# Varying a minibinder against a cyclic nucleotide-binding domain-containing protein

The target is a cyclic nucleotide-binding domain-containing protein from Prevotellaceae.

Target sequence: MHTELQEHLLELPLFQGMSRNDLEQILSETKFRQLSFARGKVIVHEGETCNKLFFLVKGQITTTCHSDDKSYSITETLAAPNILQPERIFGLMQRYTRTFAAKTNCDLICLGKKEVMLMSDNYEIFRLNLLNIICTLSQRSDRQMWKLRPKGIRQKIARFIEERSLRPAGEKIVNIKMERLAEEISESRLNVSKALKAMNDEGIISLRRGEFCVHAFERMLM

Starting binder: MKNSYIFIFMMDLRGNRLEAEIILNGKPYKLIFEDEDGDLTIEVFELKGGKYVPSDSVSKDQLIQVTKALIRYADYGSGKMYIFLSLFLESLKR

Structure prediction before any mutation:
């Protein structure tokens, strides 16, 4: 029982570098809630208060973010192991900015804010891992503003997706009208249509009405 | 296969070369991942007397675990690091 949970935790950045003895002590001392979500159930809604950390230990989830005017959205698939927006548990804006939902049957564990604080007090490695994750997210966000503008239309489409994605890899579903995408990347609708068709013919994406699916976004970045 | 515990102090990708400083099972190491036109190499250094010296004490299985840990970390912040390290993971598994 603890062995299976220990292996899941060790795969997560927050618990990397913790010894087996530390993990055994944590599991005996710390209140972890175990949760299950059936396929299709919402785990957290955008705008909900973030007062705990959710760890995905089994299954797949989707995460969706909408444009401010709700005219387009990007949905990403995330597989276990994963953590749901840990950067939202502290700071001035402690609300989820994305909806997370079960894509398959999912098993999660969660750790309340008080338990996060106690672990940060008692385990230097956990504290440093949490800081590293938060700092890394901040560094990524700051860097986006200074990247060179892409010149090719494929690179412009990739940049559009990258800037709006929670993770740099994996499946992305972009729900957007071609006219709106053309506006967002400063290209003609004709050029966007041609580029999307070419990528579809190459198997990089799959086109549908009002959306396209990028099967492995990391390959689009190459 | 025995799980290793891995703590990541830093990763820095410059061009075709990524440097990582880690603690692996309580011992500090530096790794250098380098891609010279598809020729992938990983150099491992351990800390002795305040200096990093070449090491052969990290097994291939441990190196796979370390590379996976670095990739999971890159997944939060750097698509370039993610792509770069994924090449090495695939090479190590062959």
């Amino acid at each position: 029982m603890h062995t299976e949970l220990q292996e899941h935790l060790l795969e997560l950045p927050l618990f990397q570098g913790m010894s087996r003895n530390d993990l055994e002590q944590i599991l005996s001392e710390t209140k972890f809630r175990q949760l299950s979500f059936a396929r299709g159930k919402v785990i957290v809604h955008e705008g909900e208060t973030c007062n705990k950390l959710f760890f995905l230990v089994k299954g797949q989830i989707t995460t969706t973010c909408h444009s401010d005017d709700k005219s387009y959205s990007i949905t990403e698939t995330l597989a276990a192991p994963n953590i749901l927006q840990p950067e939202r548990i502290f700071g001035l804006m402690q609300r989820y900015t994305r909806t997370f939902a079960a894509k398959t049957n999912c098993d999660l564990i969660c750790l309340g804010k008080k338990e996060v604080m106690l672990m940060s007090d008692n385990y230097e490695i956990f504290r440093l891992n949490l800081l590293n994750i938060i700092c890394t997210l901040s560094q990524r966000s700051d860097r986006q503003m200074w990247k060179l503008r892409p010149k090719g239309i494929r690179q412009k489409i990739a940049r559009f997706i990258e800037e709006r994605s929670l993770r740099p890899a994996g499946e992305k579903i972009v729900n957007i009208k071609m006219e709106r995408l053309a506006e967002e990347i400063s290209e003609s609708r004709l050029n966007v249509s041609k580029a999307l068709k070419a990528m579809n013919d190459e198997g990089i994406i799959s086109l549908r009405r009002g959306e396209f699916c990028v099967h492995a976004f990391e390959r689009m970045l190459m | 296969m025995k799980n290793s515990y891995i703590f990541i102090f830093m990763m820095d990708l410059r061009g075709n070369r990524l440097e990582a400083e880690i603690i692996l099972n309580g011992k500090p190491y530096k790794l250098i991942f380098e891609d010279e036109d598809g020729d992938l190499t990983i150099e491992v250094f351990e800390l002795k007397g305040g200096k990093y010296v070449p090491s052969d004490s990290v097994s291939k299985d441990q190196l796979i675990q370390v590379t996976k840990a670095l990739i999971r970390y890159a997944d939060y912040g750097s698509g370039k690091m993610y792509i770069f390290l994924s090449l090495f993971l695939e090479s190590l598994k062959r």

All structures and binding effects here are computed predictions, not laboratory measurements.

## Round 1: I6Y

Binder I6, on the first strand, makes a backbone-to-backbone hydrogen bond with target G17. Might I6Y be expected to bind more poorly?

No, it is predicted to bind better, and it becomes the template, the design that further changes build on. Y6 keeps the bond, so the benefit may be indirect: among other shifts, binder F7 now meets target N132 and binder Y73 hydrogen-bonds to target N129.

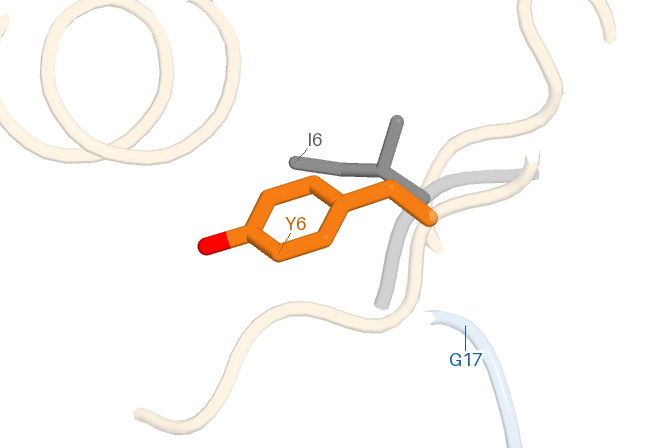
I6Y beside target G17, with the old side chain gray, the new one orange and the target blue. Here and below, any dashes link polar atoms that lie close in one sampled model; the text goes by what most predictions agree on, which may be fewer bonds.

## Round 2: A74L

Binder A74, in the first helix, grazes target P168. What does A74L do to binding?

It weakens predicted binding, so the template stays. The variant has no reliable pose to explain why, though leucine may be too bulky here.

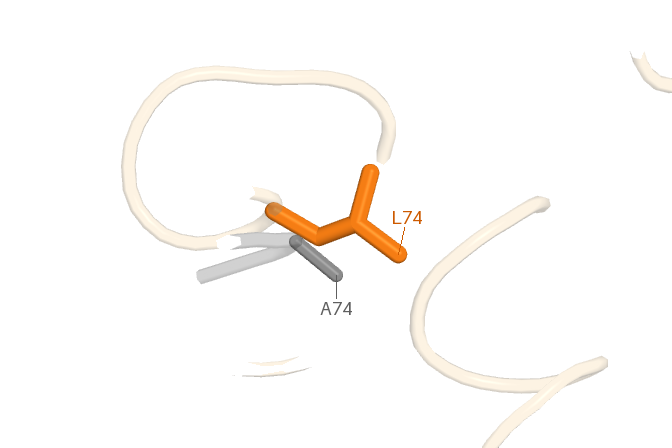
A74L, with no target residue close enough to draw.

## Round 3: R72Y, Y76D and Y82V

Binder R72 rests on target P81, Y76 on target I133 and R167, and Y82 on target A169 and E218. Would you expect R72Y, Y76D and Y82V to destabilise the complex?

Yes, it is predicted to be far less stable, and its pose is uncertain. Losing two packed rings is a plausible cause.

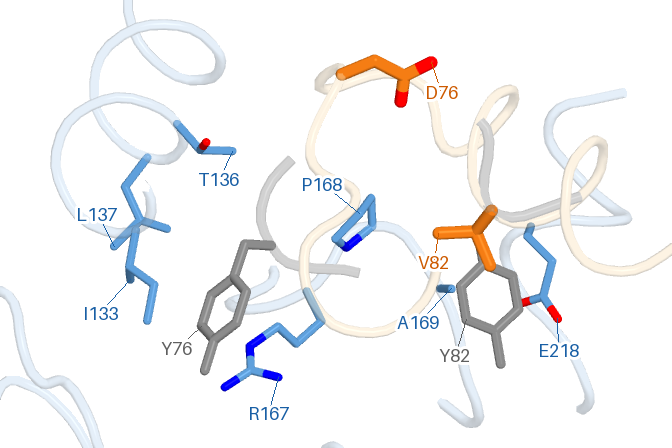
Y76D and Y82V, laid onto the earlier pose, near target I133, R167, A169 and E218.

## Round 4: I83Y

Binder I83, in the second helix, lies against target E218 and M222. Is I83Y harmful or helpful to the complex?

Helpful, by prediction, and it joins the template. Y83 keeps both neighbours and adds target R219, suggesting that a ring covers more of this target helix. Binder R72 also gains a salt bridge to target E11.

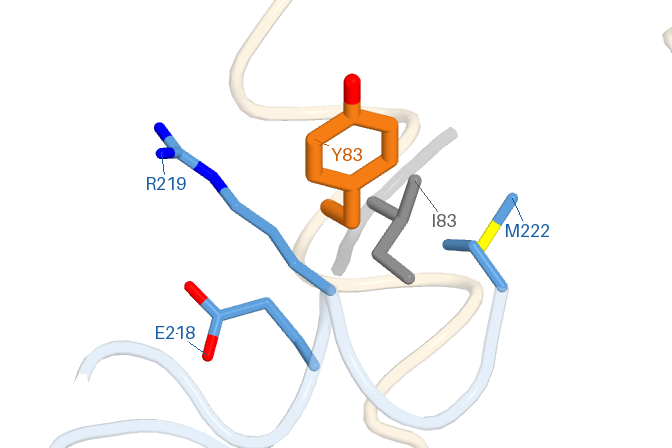
I83Y with target E218, R219 and M222.

## Round 5: Y76D

Binder Y76 sits against target I133, L137 and R167, hydrogen-bonding to the last. Is it true that Y76D alone would impair recognition?

True: predicted recognition suffers badly, leaving no dependable pose. A short, charged aspartate probably cannot cover this hydrophobic patch, even with an arginine nearby.

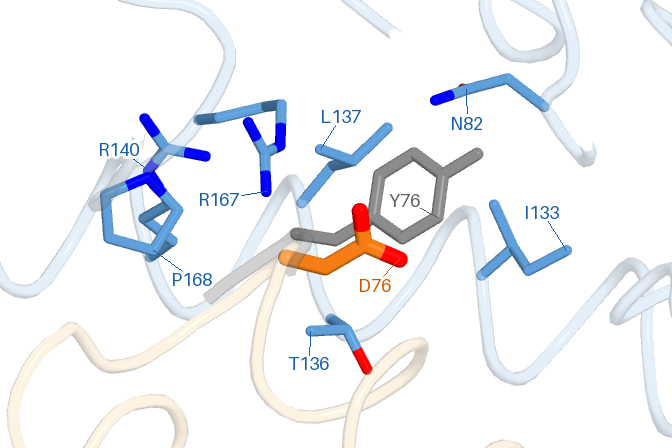
Y76D among target I133, L137 and R167.

## Round 6: N3Q, Y5L, S78V and Y83E

Binder N3 hydrogen-bonds to target N21, Y5 touches target M18 and I125, S78 skims target P168, and Y83 covers target E218, R219 and M222. Might a variant with N3Q, Y5L, S78V and Y83E bind more poorly?

Yes, far poorer binding is expected. Glutamate could be repelled by target E218, but with an uncertain pose and four changes, none can be singled out.

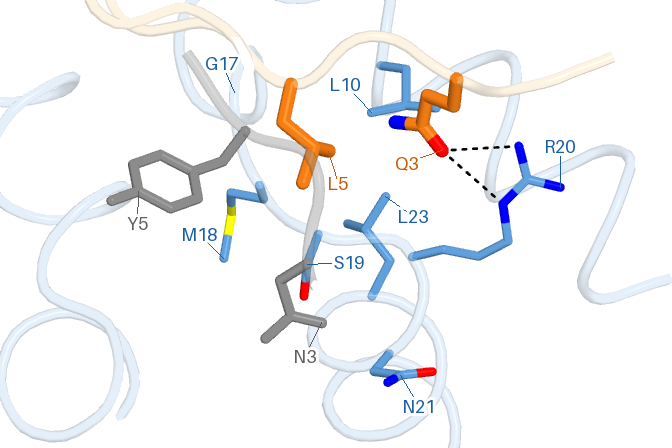
Y5L and N3Q near target M18, S19 and N21.

## Round 7: Y5Q, I8M and D75T

Binder Y5 touches target M18 and I125, the I8 backbone bonds to target N132, and D75 forms a salt bridge with target R167. What do Y5Q, I8M and D75T do to binding?

They weaken modelled binding. Q5 meets target S19 and I125, and M8 keeps the backbone bond, but T75 only brushes target R167 and P168. The lost charge pair may contribute.

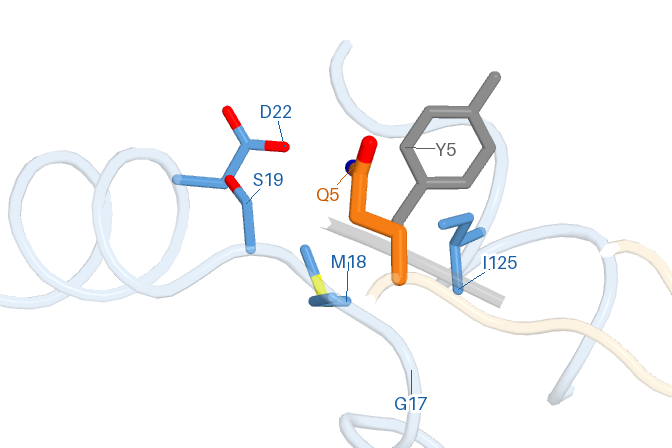
Y5Q beside target M18, S19 and I125.

## Round 8: Y76W

Binder Y76 covers target I133 and L137 and bonds to target R167. Would you expect Y76W to destabilise the complex?

No, predicted stability is about the same, and the template keeps tyrosine. W76 loses the hydrogen bond but also reaches target I83 and P86, so extra packing may offset the loss.

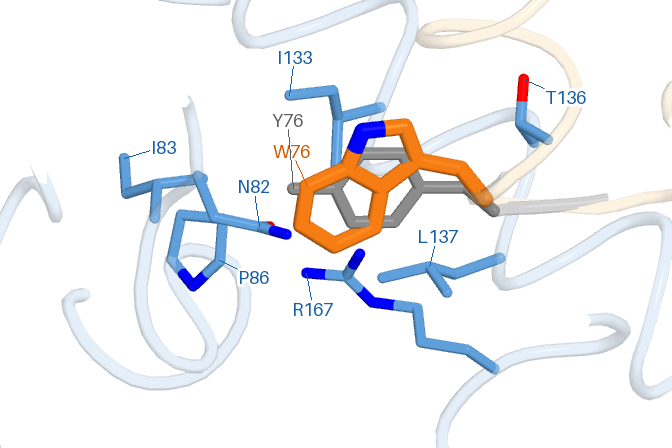
Y76W among target I83, P86, I133, L137 and R167.

## Round 9: Y6R, R72A, Y73N and K80A

Binder Y6 lies on target Q16 and G17, while R72 bonds to target E11 and Q16. Binder Y73 engages target N129, N132 and I133, and K80 grazes target M222. Are Y6R, R72A, Y73N and K80A harmful or helpful together?

Very harmful, in the prediction, and the binder cannot be placed reliably. Removing two rings and a salt bridge at once may cost too much.

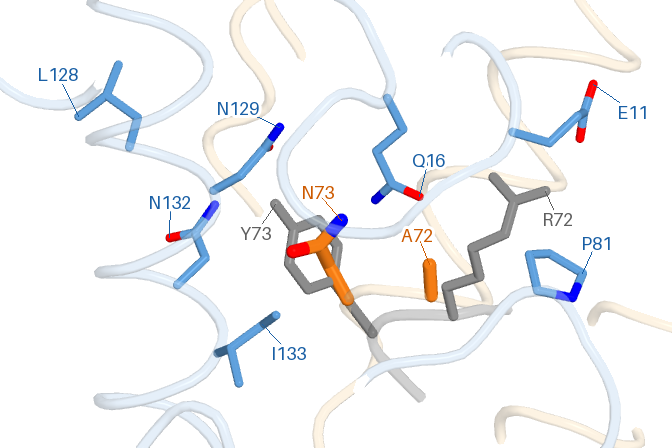
R72A and Y73N, laid onto the earlier pose, near target E11, Q16, N129 and N132.

## Round 10: Y5R, Y6I and G79A

Binder Y5 touches target M18 and I125, Y6 lies on target Q16 and G17, and G79 hardly reaches target P168 and E218. Is it true that Y5R, Y6I and G79A would impair recognition?

No, predicted recognition improves, and all three enter the template. R5 stretches across target L10, G17, M18 and S19, while the restored I6 makes only light contact. A79 settles onto target P168 and E218, its methyl group perhaps filling a small gap. Their separate contributions are unknown.

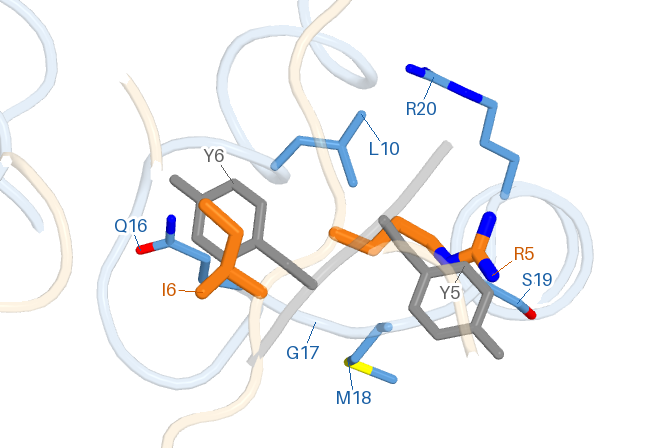
Y5R and Y6I near target L10, G17 and S19, with the old binder laid onto the new pose.

## Round 11: G77F, S78V and Y82N

In the loop between the binder's helices, G77 skims target T136, R140 and P168, and S78 also skims that proline. Binder Y82 rests on target A169 and E218. Might G77F, S78V and Y82N make for poorer binding?

Yes, much poorer binding is expected, with no trustworthy pose. A crowded loop or the lost ring could be responsible.

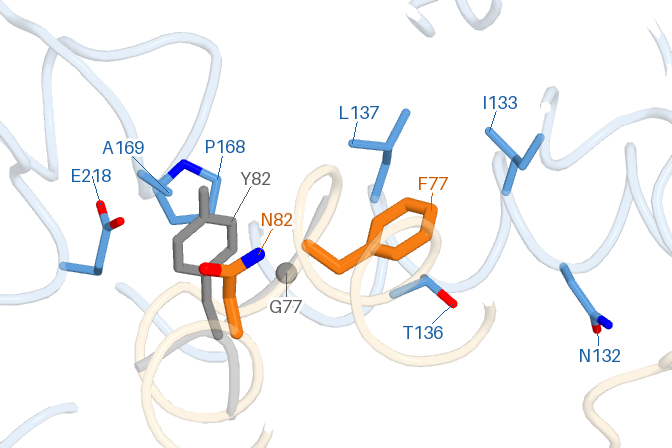
G77F and Y82N near target T136, P168, A169 and E218.

## Round 12: N3R, I6L, R72T and Y82I

Binder N3 contacts target E7, L10, E11 and R20, and I6 brushes target Q16 and G17. Binder R72 rests on target P81, and Y82 on target A169 and E218. What do N3R, I6L, R72T and Y82I do to binding?

They sharply weaken predicted binding. Yet R3 forms a salt bridge with target E11, L6 a backbone bond with target G17, T72 meets target P13, and I82 keeps its neighbours. These contacts do not explain the drop.

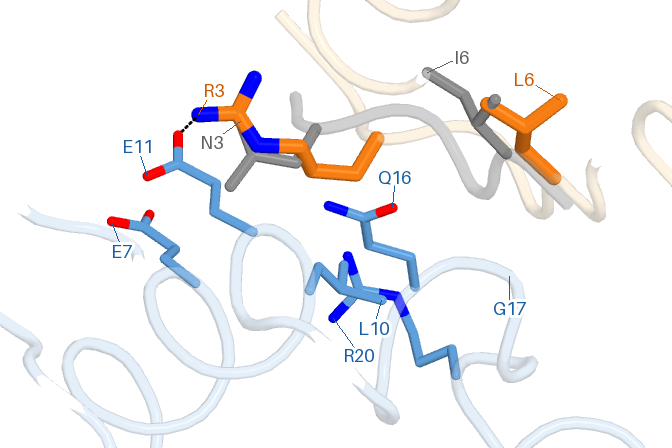
N3R and I6L near target L10, E11 and G17.

## Round 13: F7I, G77L, K80I and Y83F

Binder F7 nestles against target I125, L128 and N129, and G77 skims target T136, R140 and P168. Binder K80 touches target M222, and Y83 covers target E218, R219 and M222. Would you expect F7I, G77L, K80I and Y83F to destabilise the complex?

Yes, a large loss of stability is predicted. I7 retains only target I125, I80 loses steady contact, L77 presses on target T136 and R140, and F83 keeps its neighbours. Reduced hydrophobic packing at position 7 is one likely factor.

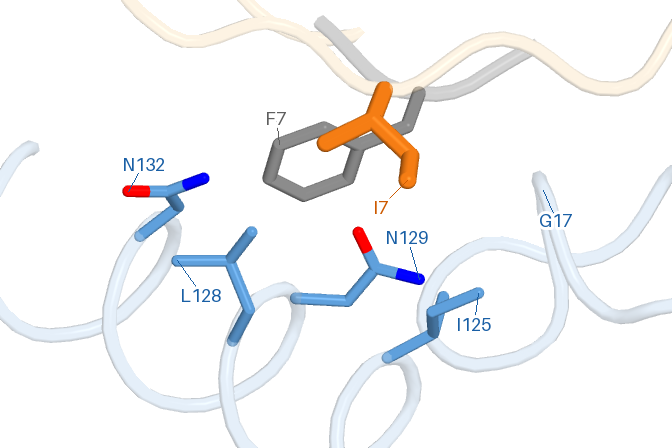
F7I beside target I125, L128 and N129.

## Round 14: N3K, V66I, Y76F and Y83F

Binder N3 bonds to target E7, E11 and R20, while V66 has no lasting target contact. Binder Y76 covers target I83, I133, L137 and R167, and binder Y83 covers target E218, R219 and M222. Are N3K, V66I, Y76F and Y83F harmful or helpful?

They are predicted to help, and all four enter the template. K3 forms a salt bridge with target E11, and I66 stays off the interface. The phenylalanines keep most of the packing, suggesting the hydroxyls are dispensable, though no single change can claim the gain.

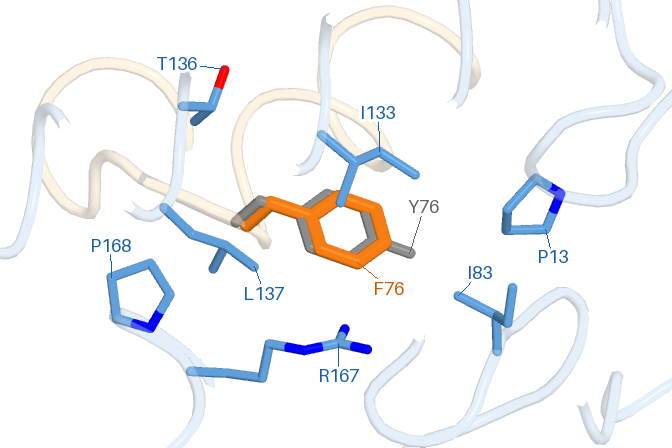
Y76F among target I83, I133, L137 and R167.

## Round 15: K3Q, Y73K and A79N

Binder K3 pairs with target E11, Y73 leans on target N132 and bonds to it and T136, and A79 sits on target P168 and E218. Is it true that K3Q, Y73K and A79N would impair recognition?

True, predicted recognition declines. Q3 trades the salt bridge for hydrogen bonds, K73 scarcely reaches target N132, and binder I8 loses its bond to that residue. These losses may outweigh a new bond from N79 to the backbone of target P168.

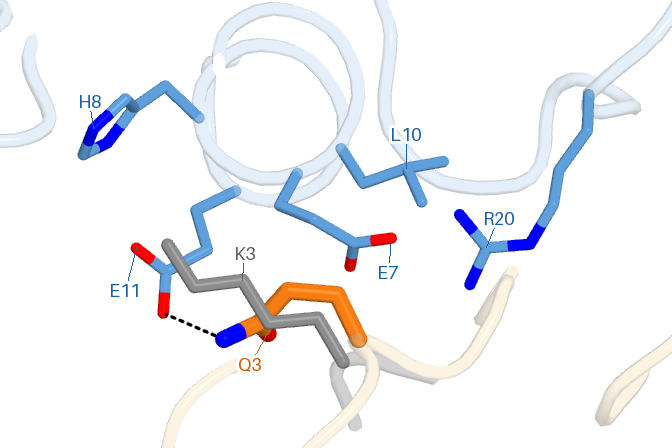
K3Q near target E7, L10, E11 and R20.

## Round 16: I6H, Y73Q and F83M

Binder I6 brushes target Q16 and G17, Y73 engages target N132 and T136, and F83 covers target E218, R219 and M222. Might a variant with I6H, Y73Q and F83M bind more poorly?

Yes, poorer binding is expected. H6 and M83 keep the same neighbours. Q73 preserves the hydrogen bonds but not the packing against target N132, hinting that the ring itself matters.

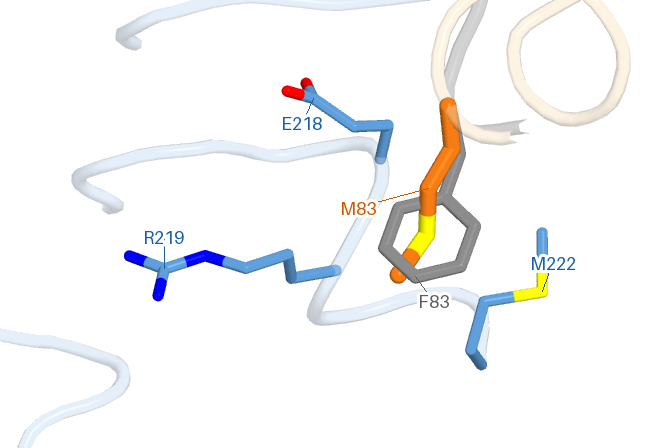
F83M with target E218, R219 and M222.

## Round 17: R5H, F7H, I8D and G77D

Binder R5 lies on target G17 and S19, and F7 on target I125, L128 and N129. The binder's I8 backbone bonds to target N132, and G77 skims target T136, R140 and P168. What do R5H, F7H, I8D and G77D do to binding?

They greatly weaken computed binding. H5 keeps only target G17, H7 only target I125, and D8 loses the backbone bond. D77 gains a salt bridge to target R143, apparently too little to compensate.

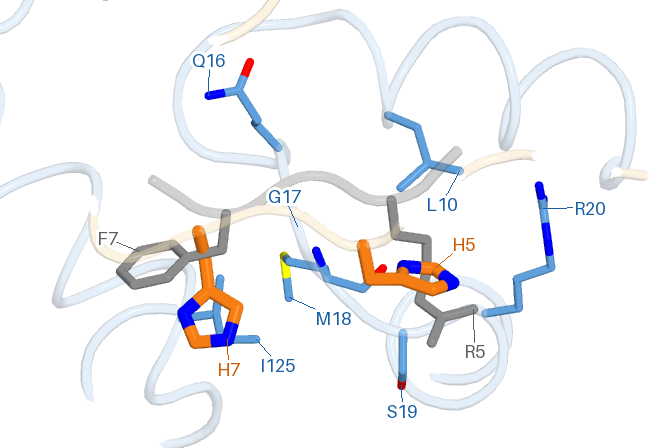
R5H and F7H near target G17, S19 and I125.

## Round 18: F76L

Binder F76 sits against target I83, I133 and R167. Would you expect F76L to destabilise the complex?

Yes, lower stability is predicted. L76 exchanges target I83 for L137, and binder Y73 loses its hydrogen bonds to target N132 and T136. Hydrophobicity alone seems insufficient here, and a broad ring probably fits better.

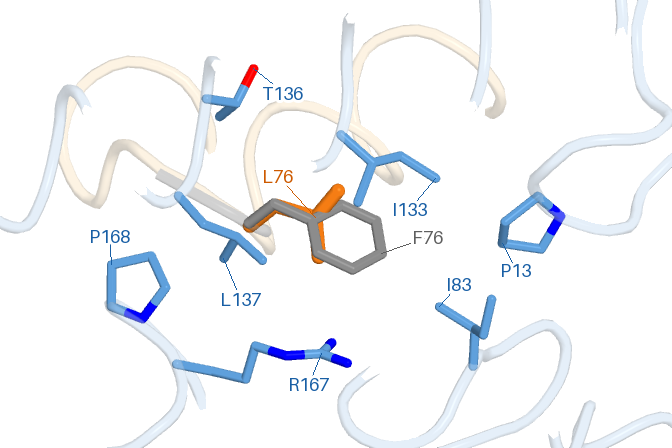
F76L among target I83, I133, L137 and R167.

## What this target wants from a binder

The best design is the round 14 template, predicted to bind far better than the start. It carries N3K, Y5R, V66I, Y76F, G79A and I83F.

Final binder: MKKSRIFIFMMDLRGNRLEAEIILNGKPYKLIFEDEDGDLTIEVFELKGGKYVPSDSVSKDQLIQITKALIRYADFGSAKMYFFLSLFLESLKR

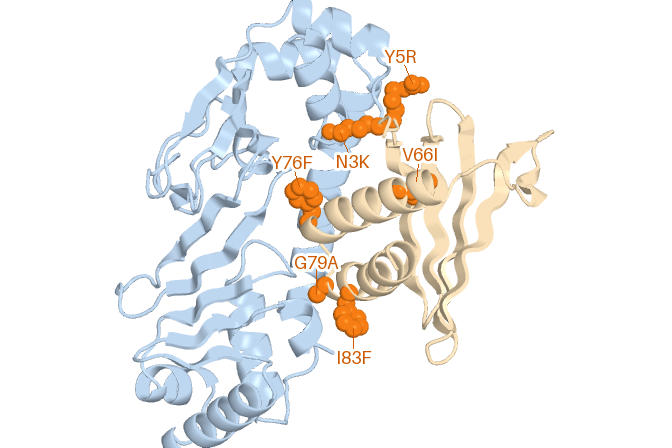
The final complex, with the target pale blue, the binder pale orange and side chains that differ from the start as orange spheres.

The clearest evidence comes from single changes. At binder position 76, the predictions favor an aromatic ring against target I83, I133 and R167: tyrosine, tryptophan and phenylalanine all serve, while leucine is worse and aspartate far worse. They also favor a ring at binder position 83, across target E218, R219 and M222, and alanine over leucine at 74.

Grouped changes give more tentative support to keeping binder F7 on target I125 and L128, Y73 on target N132, and Y82 on target A169 and E218. Around these rings, the favored design pairs binder K3 with target E11 and D75 with target R167, lays R5 along target G17 and S19, and fits a small A79 against target P168. Variants that swap interface rings for smaller or acidic side chains, or add bulk at binder positions 77 and 78, are generally predicted to bind worse.